Mutating an antibody Fv against a Bet v I/Major latex protein domain-containing protein

The target, a Bet v I/Major latex protein domain-containing protein from Thalictroideae: MAEQKQWKKWQAKLSAKLTGSSTDQIWPLLEDYCNIHKWLQVLDTCYHVEGSPDPGQPGCIRYCSGPAIPVDKDGDTIIWANEKLLIMDPVERYLSYEINENNTGFDNYVATIKVVPGDNDNQNGCEIEWSFVSNPIKGLTLENFVSYIRSNLDTMAKRMEVATQAV

The starting antibody Fv, numbered sequentially along each chain: VH: QVQLVQSGAEVKKPGASVKVSCKAFGYSFTNYYIHWVRQAPGQGLEWVGWINPFSGETNYAQKFQGRVTMTRDTSISTAYMELSRLRSDDTAVYYCARQYKFRPILSIWGQGTMVTVSS VL: DIQMTQSPSSVSASVGDRVTIACRASESIEDVLNWYQQRPGKAPQLLIYAADRLASGVPSRFSGSGSGTDFTLTINSLQPEDFATYYCQQLDVDSSTFGGGTKLEIK

This is the structural model for those sequences.
Amino acid sequence: MAEQKQWKKWQAKLSAKLTGSSTDQIWPLLEDYCNIHKWLQVLDTCYHVEGSPDPGQPGCIRYCSGPAIPVDKDGDTIIWANEKLLIMDPVERYLSYEINENNTGFDNYVATIKVVPGDNDNQNGCEIEWSFVSNPIKGLTLENFVSYIRSNLDTMAKRMEVATQAV
Amino acid sequence: QVQLVQSGAEVKKPGASVKVSCKAFGYSFTNYYIHWVRQAPGQGLEWVGWINPFSGETNYAQKFQGRVTMTRDTSISTAYMELSRLRSDDTAVYYCARQYKFRPILSIWGQGTMVTVSS
Amino acid sequence: DIQMTQSPSSVSASVGDRVTIACRASESIEDVLNWYQQRPGKAPQLLIYAADRLASGVPSRFSGSGSGTDFTLTINSLQPEDFATYYCQQLDVDSSTFGGGTKLEIK
């Protein structure tokens, strides 16, 4: 069956623990679909794409772009992606989205971000789970990509925790 | 401008330590790995290791385990590499280079720091 | 531990020539292979990433190809500024290895 062999889709599930912020404090930050750039350092810009369904409705597209990310020493290429909301479930506190048009090489990328109550060691807090399925991305290994998602998730958790714990 | 600016040349005796700095400008320091790569006179490039400035996590080439320490100070956007128990064959130009965490490339390099180890 | 073998170690060529430089990995690195150019006294500069993608501002006379273990850098119609040393690199989460370098000299 070597001829039936396809490159496996990449998939992983990562989580980050937030010790001082509850699910009720964190979920609204993710539910605010077109403001994800507040929580991700890799993005400068996020806005609702005109003509797509309203924010929070399936089909809503958010345009996301990062700061200039140099590929060479002159280094001013802005990365961007259109991210289409597939599911927004405020009862179970998860959303799923896919990346459509982009200049970063994402290929059939679908992510689910869920907020769950903390476990036994973290009963007053929560965890953010970030899972994905994607085709392999040119110029990356799965380990490179998981490391990238890990970094983004950890930054998101830290920023959200700071924002929800302000006096 | 996005750039990495390194500390000046160092002259050390065998057995000493050296600490080279790499200051980042024009970008979000904690969002990118910093690599250290050295080049002995007339020789090729040799990878020393990396640091994740967000977490402080490090990864060192096996050759340098136990002699190299990489640190950072996020308040001044600066990475450091310290190499101890110096030998004459540690004489090299030491570069820092930035990796965007998404792609495994070193697109921005510091100007290099010459470290000379001589008795 | 992945070994990166570059050949030739040096090459003499004239302006206008076509030059090909080879890089071989000891095990498959898929398409995660970079090429750097280093001019004398300067830091390396990224030339090609993902085996075949030109970095921004790199002239189209440069091209890369290959996947798995065997990779090439090709320079069509050499210019005076192309006389430099070229390095391939594999880079993963845990480690990185450079090839030994290829010095391109004027004939």
């Amino acid at each position: 069956m070597a001829e039936q062999k396809q490159w496996k889709k990449w998939q992983a599930k990562l989580s980050a623990k937030l010790t001082g912020s509850s699910t009720d404090q964190i979920w609204p930050l993710l539910e605010d679909y077109c403001n994800i750039h507040k929580w991700l350092q890799v993005l400068d810009t996020c806005y609702h794409v005109e003509g797509s369904p309203d924010p929070g409705q399936p089909g809503c597209i958010r345009y996301c772009s990062g700061p200039a990310i140099p590929v060479d020493k002159d280094g001013d290429t802005i990365i961007w992606a259109n991210e289409k909301l597939l599911i927004m479930d405020p009862v179970e506190r998860y959303l799923s989205y896919e990346i459509n048009e982009n200049n970063t090489g994402f290929d059939n990328y679908v992510a689910t971000i869920k907020v769950v109550p903390g476990d036994n060691d973290n009963q007053n807090g929560c965890e953010i789970e970030w899972s994905f399925v994607s085709n392999p991305i040119k110029g990356l290994t799965l380990e490179n990509f998981v490391s990238y998602i890990r970094s983004n998730l950890d930054t998101m958790a830290k920023r959200m925790e700071v924002a929800t714990q302000a006096v | 401008q996005v750039q990495l600016v390194q500390s000046g040349a160092e002259v050390k005796k065998p057995g000493a330590s050296v600490k080279v700095s790499c200051k980042a400008f024009g970008y979000s320091f904690t969002n990118y790995y910093i690599h250290w790569v050295r080049q002995a006179p007339g020789q090729g490039l040799e990878w020393v290791g990396w640091i994740n400035p967000f977490s402080g996590e490090t990864n060192y080439a096996q050759k340098f385990q136990g002699r190299v320490t990489m640190t950072r100070d996020t308040s001044i956007s600066t990475a450091y590499m310290e190499l101890s128990r110096l030998r004459s064959d540690d004489t090299a130009v030491y570069y820092c280079a930035r990796q965007y965490k998404f792609r495994p490339i070193l697109s921005i390099w510091g100007q290099g720091t010459m470290v000379t180890v001589s008795s | 531990d992945i070994q990166m073998t570059q050949s030739p170690s040096s090459v003499s060529a004239s302006v206008g020539d076509r030059v090909t430089i080879a890089c071989r990995a000891s095990e498959s690195i898929e398409d995660v292979l970079n090429w750097y150019q280093q001019r004398p006294g300067k830091a390396p500069q990224l030339l090609i990433y993902a085996a075949d993608r030109l970095a921004s501002g790199v002239p189209s006379r440069f091209s890369g190809s290959g996947s798995g273990t065997d990779f090439t850098l090709t320079i069509n119609s050499l210019q005076p500024e192309d006389f430099a040393t070229y390095y391939c690199q594999q880079l993963d989460v845990d480690s990185s290895t450079f090839g030994g370098g290829t010095k391109l000299e004027i004939k």

All structures and binding outcomes here are computed predictions, not laboratory measurements.

Design 1. The starting Fv, the first reference, takes heavy-chain Pro104 to Leu with light-chain Asp52 to Asn, Ala55 to Phe and Ser56 to Met. The set is predicted to be severely damaging. Originally, light-chain Asp52 forms a salt bridge with target Lys138, which neutral Asn cannot do, and heavy-chain Pro104 rests against target Leu140 and Asn144. The variant cannot be placed reliably, so its contacts are unknown.

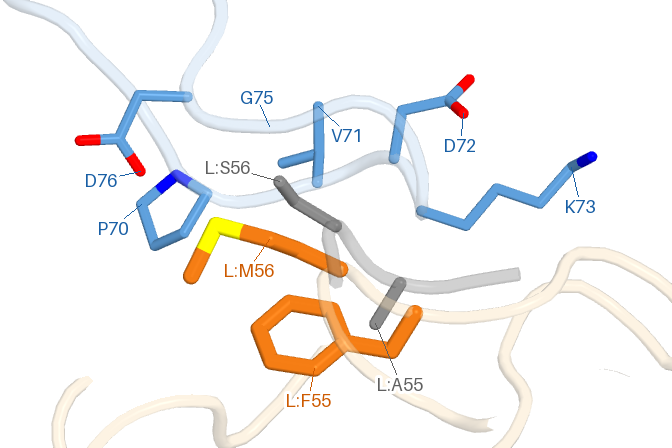
Light-chain Ser56 to Met and Ala55 to Phe near target Val71 and Asp72, with old side chains gray, new ones orange and target residues blue. Only one of the repeated predictions is pictured each time, with dashes for its possible hydrogen bonds; some don't hold up in repeat predictions, and the text doesn't count them.

Design 2. Heavy-chain Tyr32 to Asn with light-chain Arg53 to Gly is predicted to be damaging. The tyrosine grazes target Ala68 and Ile69, and the arginine lies against target Lys138; neither smaller replacement holds a steady contact. Heavy-chain Phe54 and Phe102 also lose some packing, which may outweigh gains elsewhere.

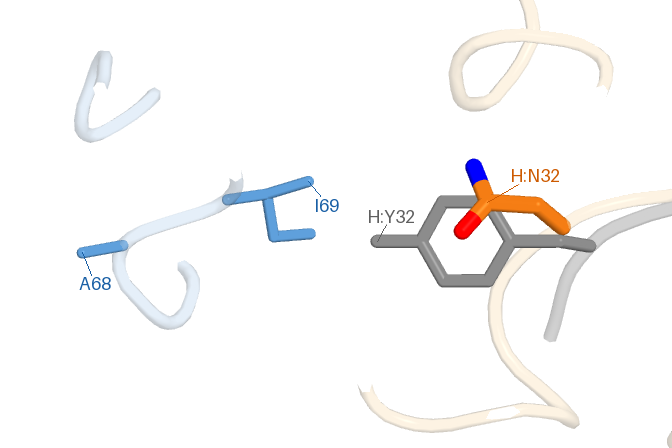
Heavy-chain Tyr32 to Asn beside target Ala68 and Ile69.

Design 3. Heavy-chain Ser28 to Arg, Pro104 to Thr and Ser107 to Glu join light-chain Ala55 to Lys, and the result is predicted to be damaging. The arginine gains a salt bridge to target Asp44. However, the threonine loses proline's contact with target Leu140, and the glutamate loses serine's hydrogen bond to the target Pro70 backbone.

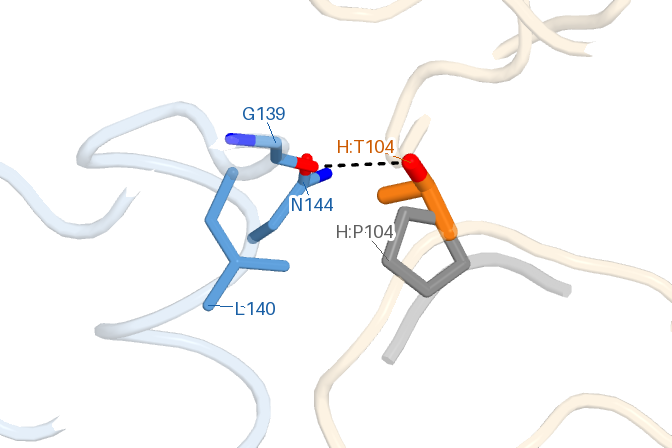
Heavy-chain Pro104 to Thr beside target Leu140 and Asn144.

Design 4. Pairing heavy-chain Phe54 to Leu with light-chain Ala50 to Tyr is predicted to be severely damaging. In the reference, the phenylalanine covers target Asp154, Thr155 and Lys158, while the alanine's backbone hydrogen-bonds to target Lys138. Leu may cover less and Tyr may crowd the lysine, but there is no dependable pose to confirm either idea.

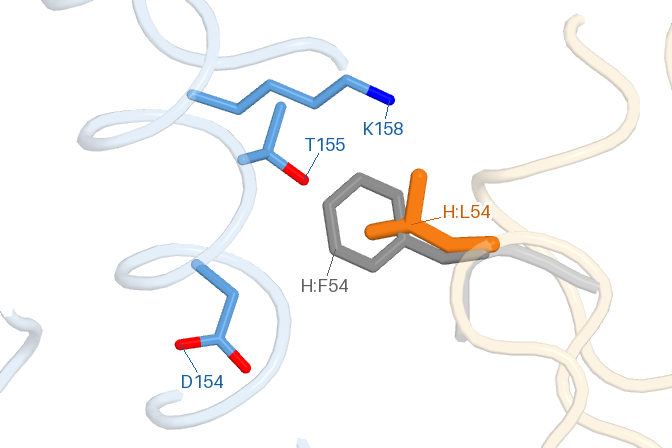
Heavy-chain Phe54 to Leu, laid onto the reference pose, with target Asp154, Thr155 and Lys158.

Design 5. In CDR-H3, heavy-chain Phe102 to Leu and Arg103 to Phe are together predicted to be advantageous, making this the reference. Leu keeps the old ring's contacts with target Thr104, Leu140, Phe145 and Tyr148, though not Phe106. The new Phe trades arginine's hydrogen bonds to the target backbone for packing against target Thr104, Gly139 and Leu140. This partly nonpolar patch plausibly suits the hydrophobic pair.

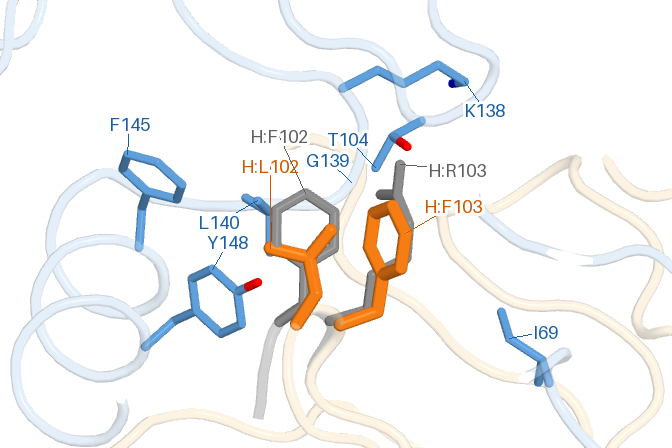
Heavy-chain Phe102 to Leu and Arg103 to Phe among target Thr104, Leu140 and Tyr148.

Design 6. Heavy-chain Asn31 to Asp, Tyr100 to Phe and Lys101 to Gln come with light-chain Arg53 to Leu. The combination is predicted to be advantageous and becomes the reference. Asp adds a salt bridge to target Arg159, Phe adds packing against target Ile79, and Gln and Leu stay against target Val42 and Lys138, respectively. All four positions give up hydrogen bonds, so those bonds appear dispensable here.

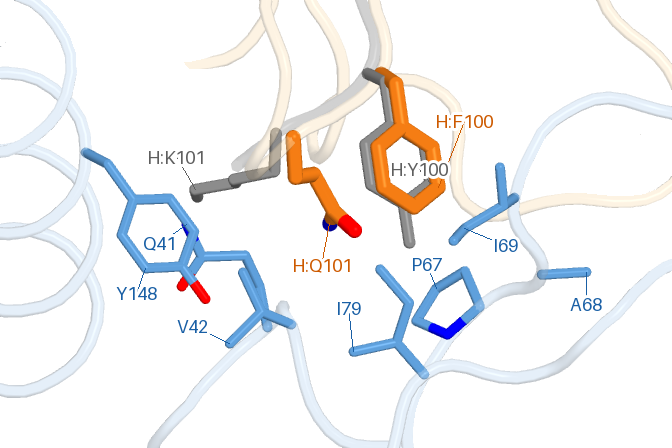
Heavy-chain Tyr100 to Phe and Lys101 to Gln near target Val42, Ile69 and Ile79.

Design 7. Heavy-chain Asp31 to Met with Leu102 to Glu is predicted to be severely damaging. Met gains packing but forfeits the salt bridge to target Arg159. Where Leu touches target Thr104, Leu140 and Tyr148, Glu keeps only the last. Stripping water from a carboxylate in nonpolar surroundings is costly and probably contributes.

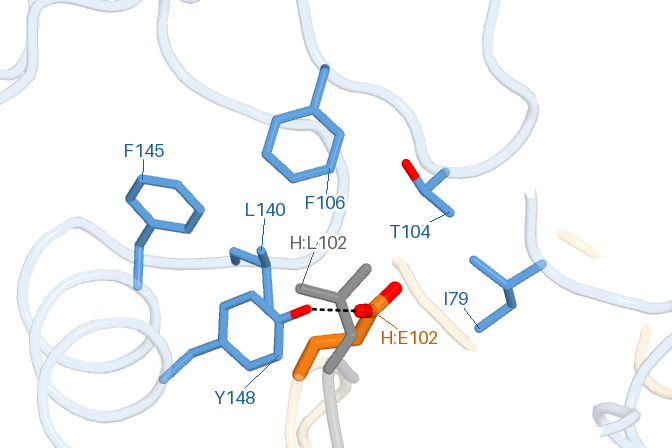
Heavy-chain Leu102 to Glu among target Thr104, Leu140 and Tyr148.

Design 8. Mutating heavy-chain Phe103 to Asn and light-chain Asp52 to Tyr is predicted to be severely damaging. This removes both the ring lying on target Gly139 and Leu140 and a charge paired with target Lys138. Either loss could matter, and no trustworthy pose emerges.

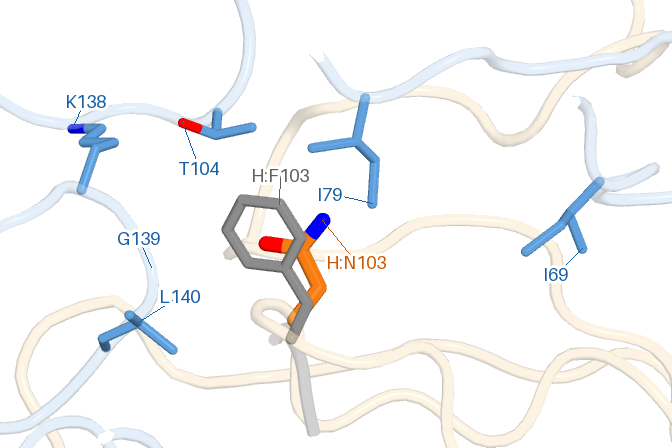
Heavy-chain Phe103 to Asn near target Gly139 and Leu140.

Design 9. With heavy-chain Phe103 to Met and light-chain Ala50 to Trp, the effect is predicted to be severely damaging. Met stays hydrophobic but lacks the flat ring, while Trp puts bulk beside target Lys138, as Tyr does in design 4. Crowding is a reasonable guess, though the variant's placement is uncertain.

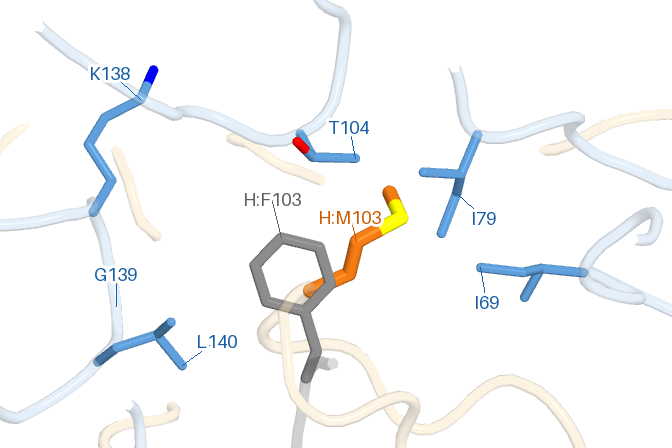
Heavy-chain Phe103 to Met near target Lys138, Gly139 and Leu140.

Design 10. Heavy-chain Phe100 to Tyr and Pro104 to Thr are jointly predicted to be severely damaging. Tyr regains its hydrogen bond to the target Pro67 backbone but loses packing with target Ala68 and Ile79. Thr settles against target Asn144, which the proline only brushes. These modest shifts do not explain so large a drop.

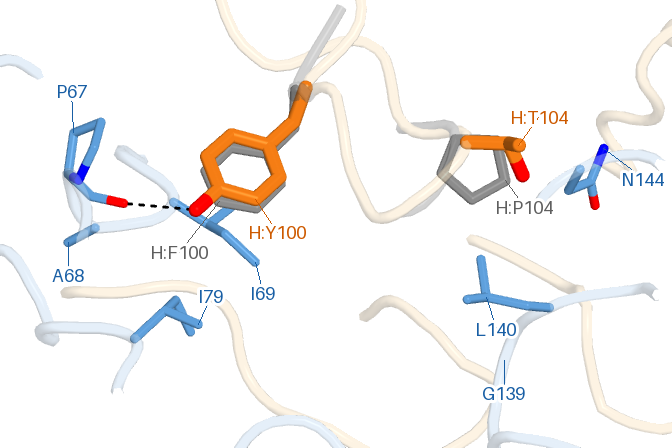
Heavy-chain Phe100 to Tyr and Pro104 to Thr with target Pro67, Ile79 and Asn144.

Design 11. Heavy-chain Ser107 to Asp with light-chain Asp92 to Ala is predicted to be advantageous, and both pass into the reference. The serine packs against target Pro70, whereas its replacement only skims Pro70 and Val71. Light-chain position 92 has marginal contact with target Asn144 before and after. The contacts leave the gain unexplained.

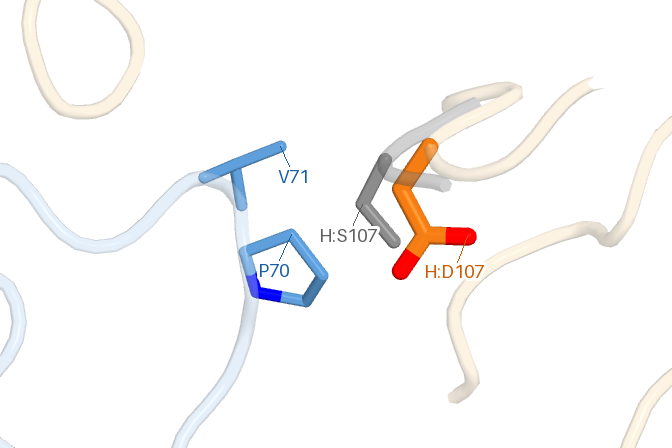
Heavy-chain Ser107 to Asp beside target Pro70 and Val71.

Design 12. Light-chain Val93 to Ser and Ser95 to Pro are predicted to be tolerated, with no clear change, so the reference stays. Valine's packing against target Glu143 and Ser147 fades, and light-chain position 95 has no lasting contact either way. New backbone hydrogen bonds from light-chain Leu91 and Ala92 to target Asn144 may compensate.

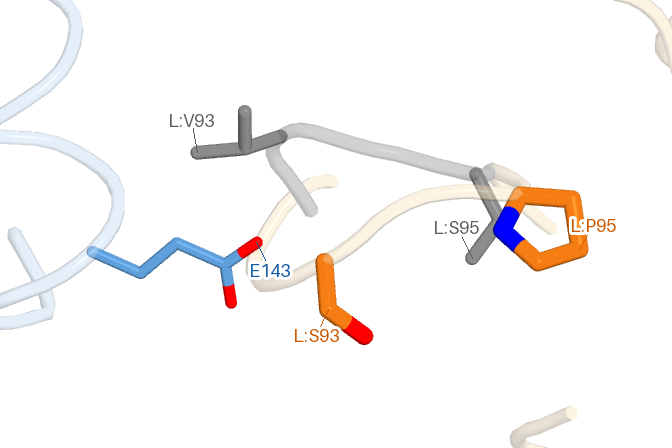
Light-chain Val93 to Ser and Ser95 to Pro with target Glu143, the reference laid onto the new pose.

Design 13. Three heavy-chain mutations, Tyr33 to Phe, Gln99 to Leu and Pro104 to Val, are together predicted to be advantageous and give the new reference. Val reaches target Leu140 as well as Asn144, while Phe hardly meets the target and Leu makes no steady contact. Heavy-chain Gln101 gains hydrogen bonds to target Ser147 and Ser151. CDR-H3 may fit better overall, but no single mutation can be credited.

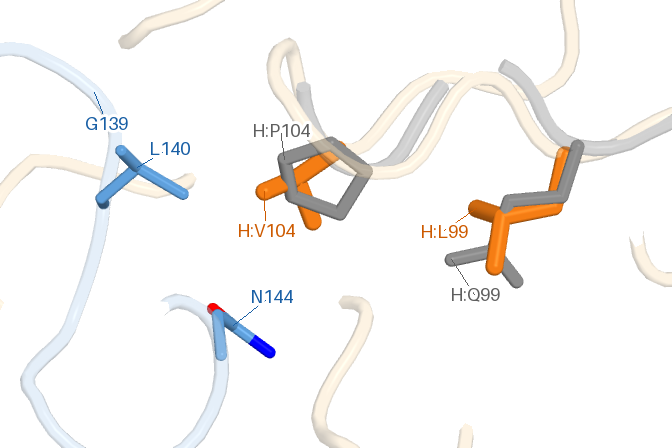
Heavy-chain Pro104 to Val and Gln99 to Leu with target Leu140 and Asn144.

Design 14. Heavy-chain Ile105 to Val accompanies light-chain Tyr49 to Val, Leu53 to Asp and Ser56 to Gln. The set is predicted to be tolerated but neutral, and is not kept. The new Asp pairs with target Lys138, and Gln hydrogen-bonds to the target backbone at Ile69, Val71 and Asp76. Losses seem to cancel these gains: light-chain Asp31 drops its own bridge to that lysine, and heavy-chain position 105 leaves target Pro70.

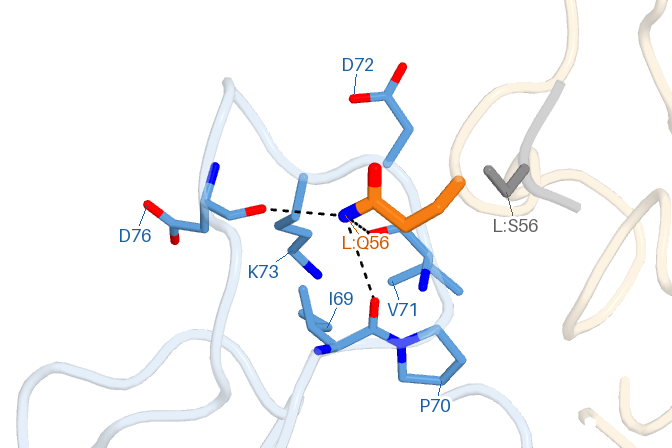
Light-chain Ser56 to Gln near target Ile69, Val71 and Asp76.

Design 15. Combining heavy-chain Thr30 to Ala and Phe100 to Trp with light-chain Ala50 to Ile is predicted to be damaging. The threonine has little contact to lose, and Trp adds packing against target Pro67. Ile touches target Lys138 and Gly139 but lacks alanine's backbone hydrogen bond. Heavy-chain residues 103 to 105 also shed contacts, suggesting that added bulk disturbs the fit.

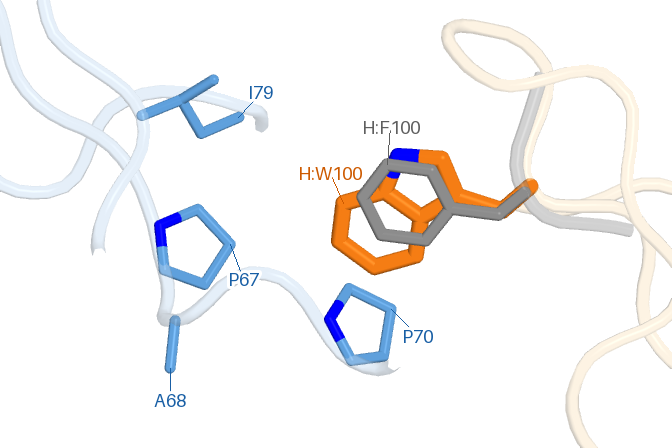
Heavy-chain Phe100 to Trp among target Pro67, Pro70 and Ile79.

Design 16. Heavy-chain Phe33 to Asn and Ile105 to Gly, with light-chain Val32 to Gly and Ala92 to Asp, are predicted to be severely damaging. The glycines remove side chains that rest on target Pro70 and on target Gly139 to Thr141, and may loosen their own loops. Without a reliable pose, the cause remains open.

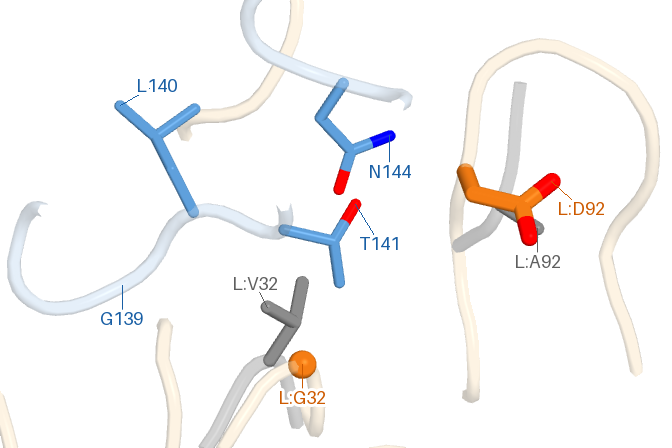
Light-chain Val32 to Gly and Ala92 to Asp, laid onto the reference pose, with target Leu140, Thr141 and Asn144.

Design 17. Heavy-chain Leu102 to Tyr with light-chain Asp52 to Arg is predicted to be damaging. Tyr adds a hydrogen bond to the target Thr104 backbone and packing against target Phe106 and Leu140. Arg, however, replaces a salt bridge with a positive charge close to target Lys138, and light-chain Asp31 loses its bridge too. Repulsion plausibly outweighs the extra packing.

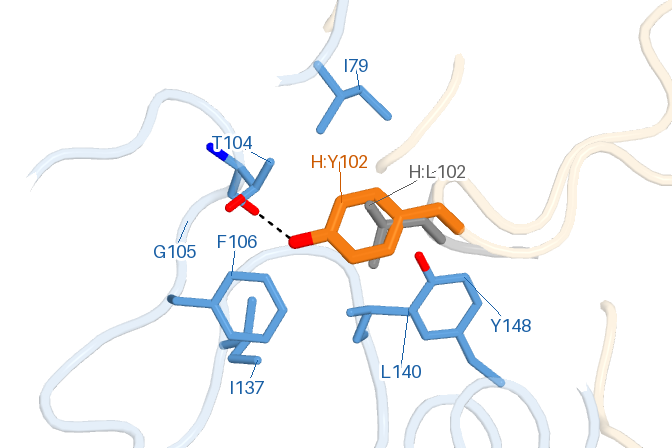
Heavy-chain Leu102 to Tyr among target Thr104, Phe106, Leu140 and Tyr148.

The best overall is design 13, which accumulates the mutations of designs 5, 6, 11 and 13 and is predicted to bind far better than the start, with a confidently modelled interface.

Its sequence: VH: QVQLVQSGAEVKKPGASVKVSCKAFGYSFTDYFIHWVRQAPGQGLEWVGWINPFSGETNYAQKFQGRVTMTRDTSISTAYMELSRLRSDDTAVYYCARLFQLFVILDIWGQGTMVTVSS VL: DIQMTQSPSSVSASVGDRVTIACRASESIEDVLNWYQQRPGKAPQLLIYAADLLASGVPSRFSGSGSGTDFTLTINSLQPEDFATYYCQQLAVDSSTFGGGTKLEIK

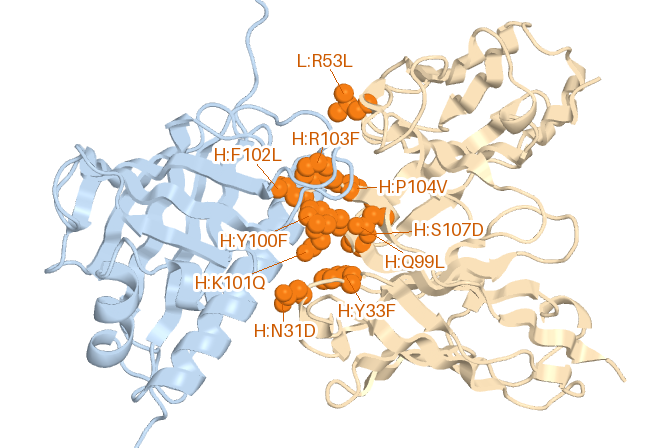
The final complex, target pale blue and binder pale orange, with side chains that differ from the start as orange spheres.

Because mutations always come in groups, the preferences at each position are inferences. The predictions favor a largely hydrophobic CDR-H3. Heavy-chain Phe100, Phe103 and Ile105 cover target Ile69, Pro70, Val71 and Ile79, while heavy-chain Leu102 and Val104 meet target Tyr148 and Leu140, respectively. Among them, polar heavy-chain Gln101 hydrogen-bonds to target Ser147 and Ser151. Outside that loop, aromatic heavy-chain Phe54 lies on the target helix around Thr155.

On the light chain, the predictions favor acidic Asp31 and Asp52 and a small Ala50, all around target Lys138, with light-chain Val32 against the adjoining target loop. Light-chain positions 56 and 93 appear more forgiving. The changes to avoid, judging by the designs predicted to be damaging, are bulk at light-chain 50, loss of the acid at light-chain 52, Glu at heavy-chain 102, Asn or Met at heavy-chain 103, Thr or Leu at heavy-chain 104, and glycine in place of side chains that pack against the target.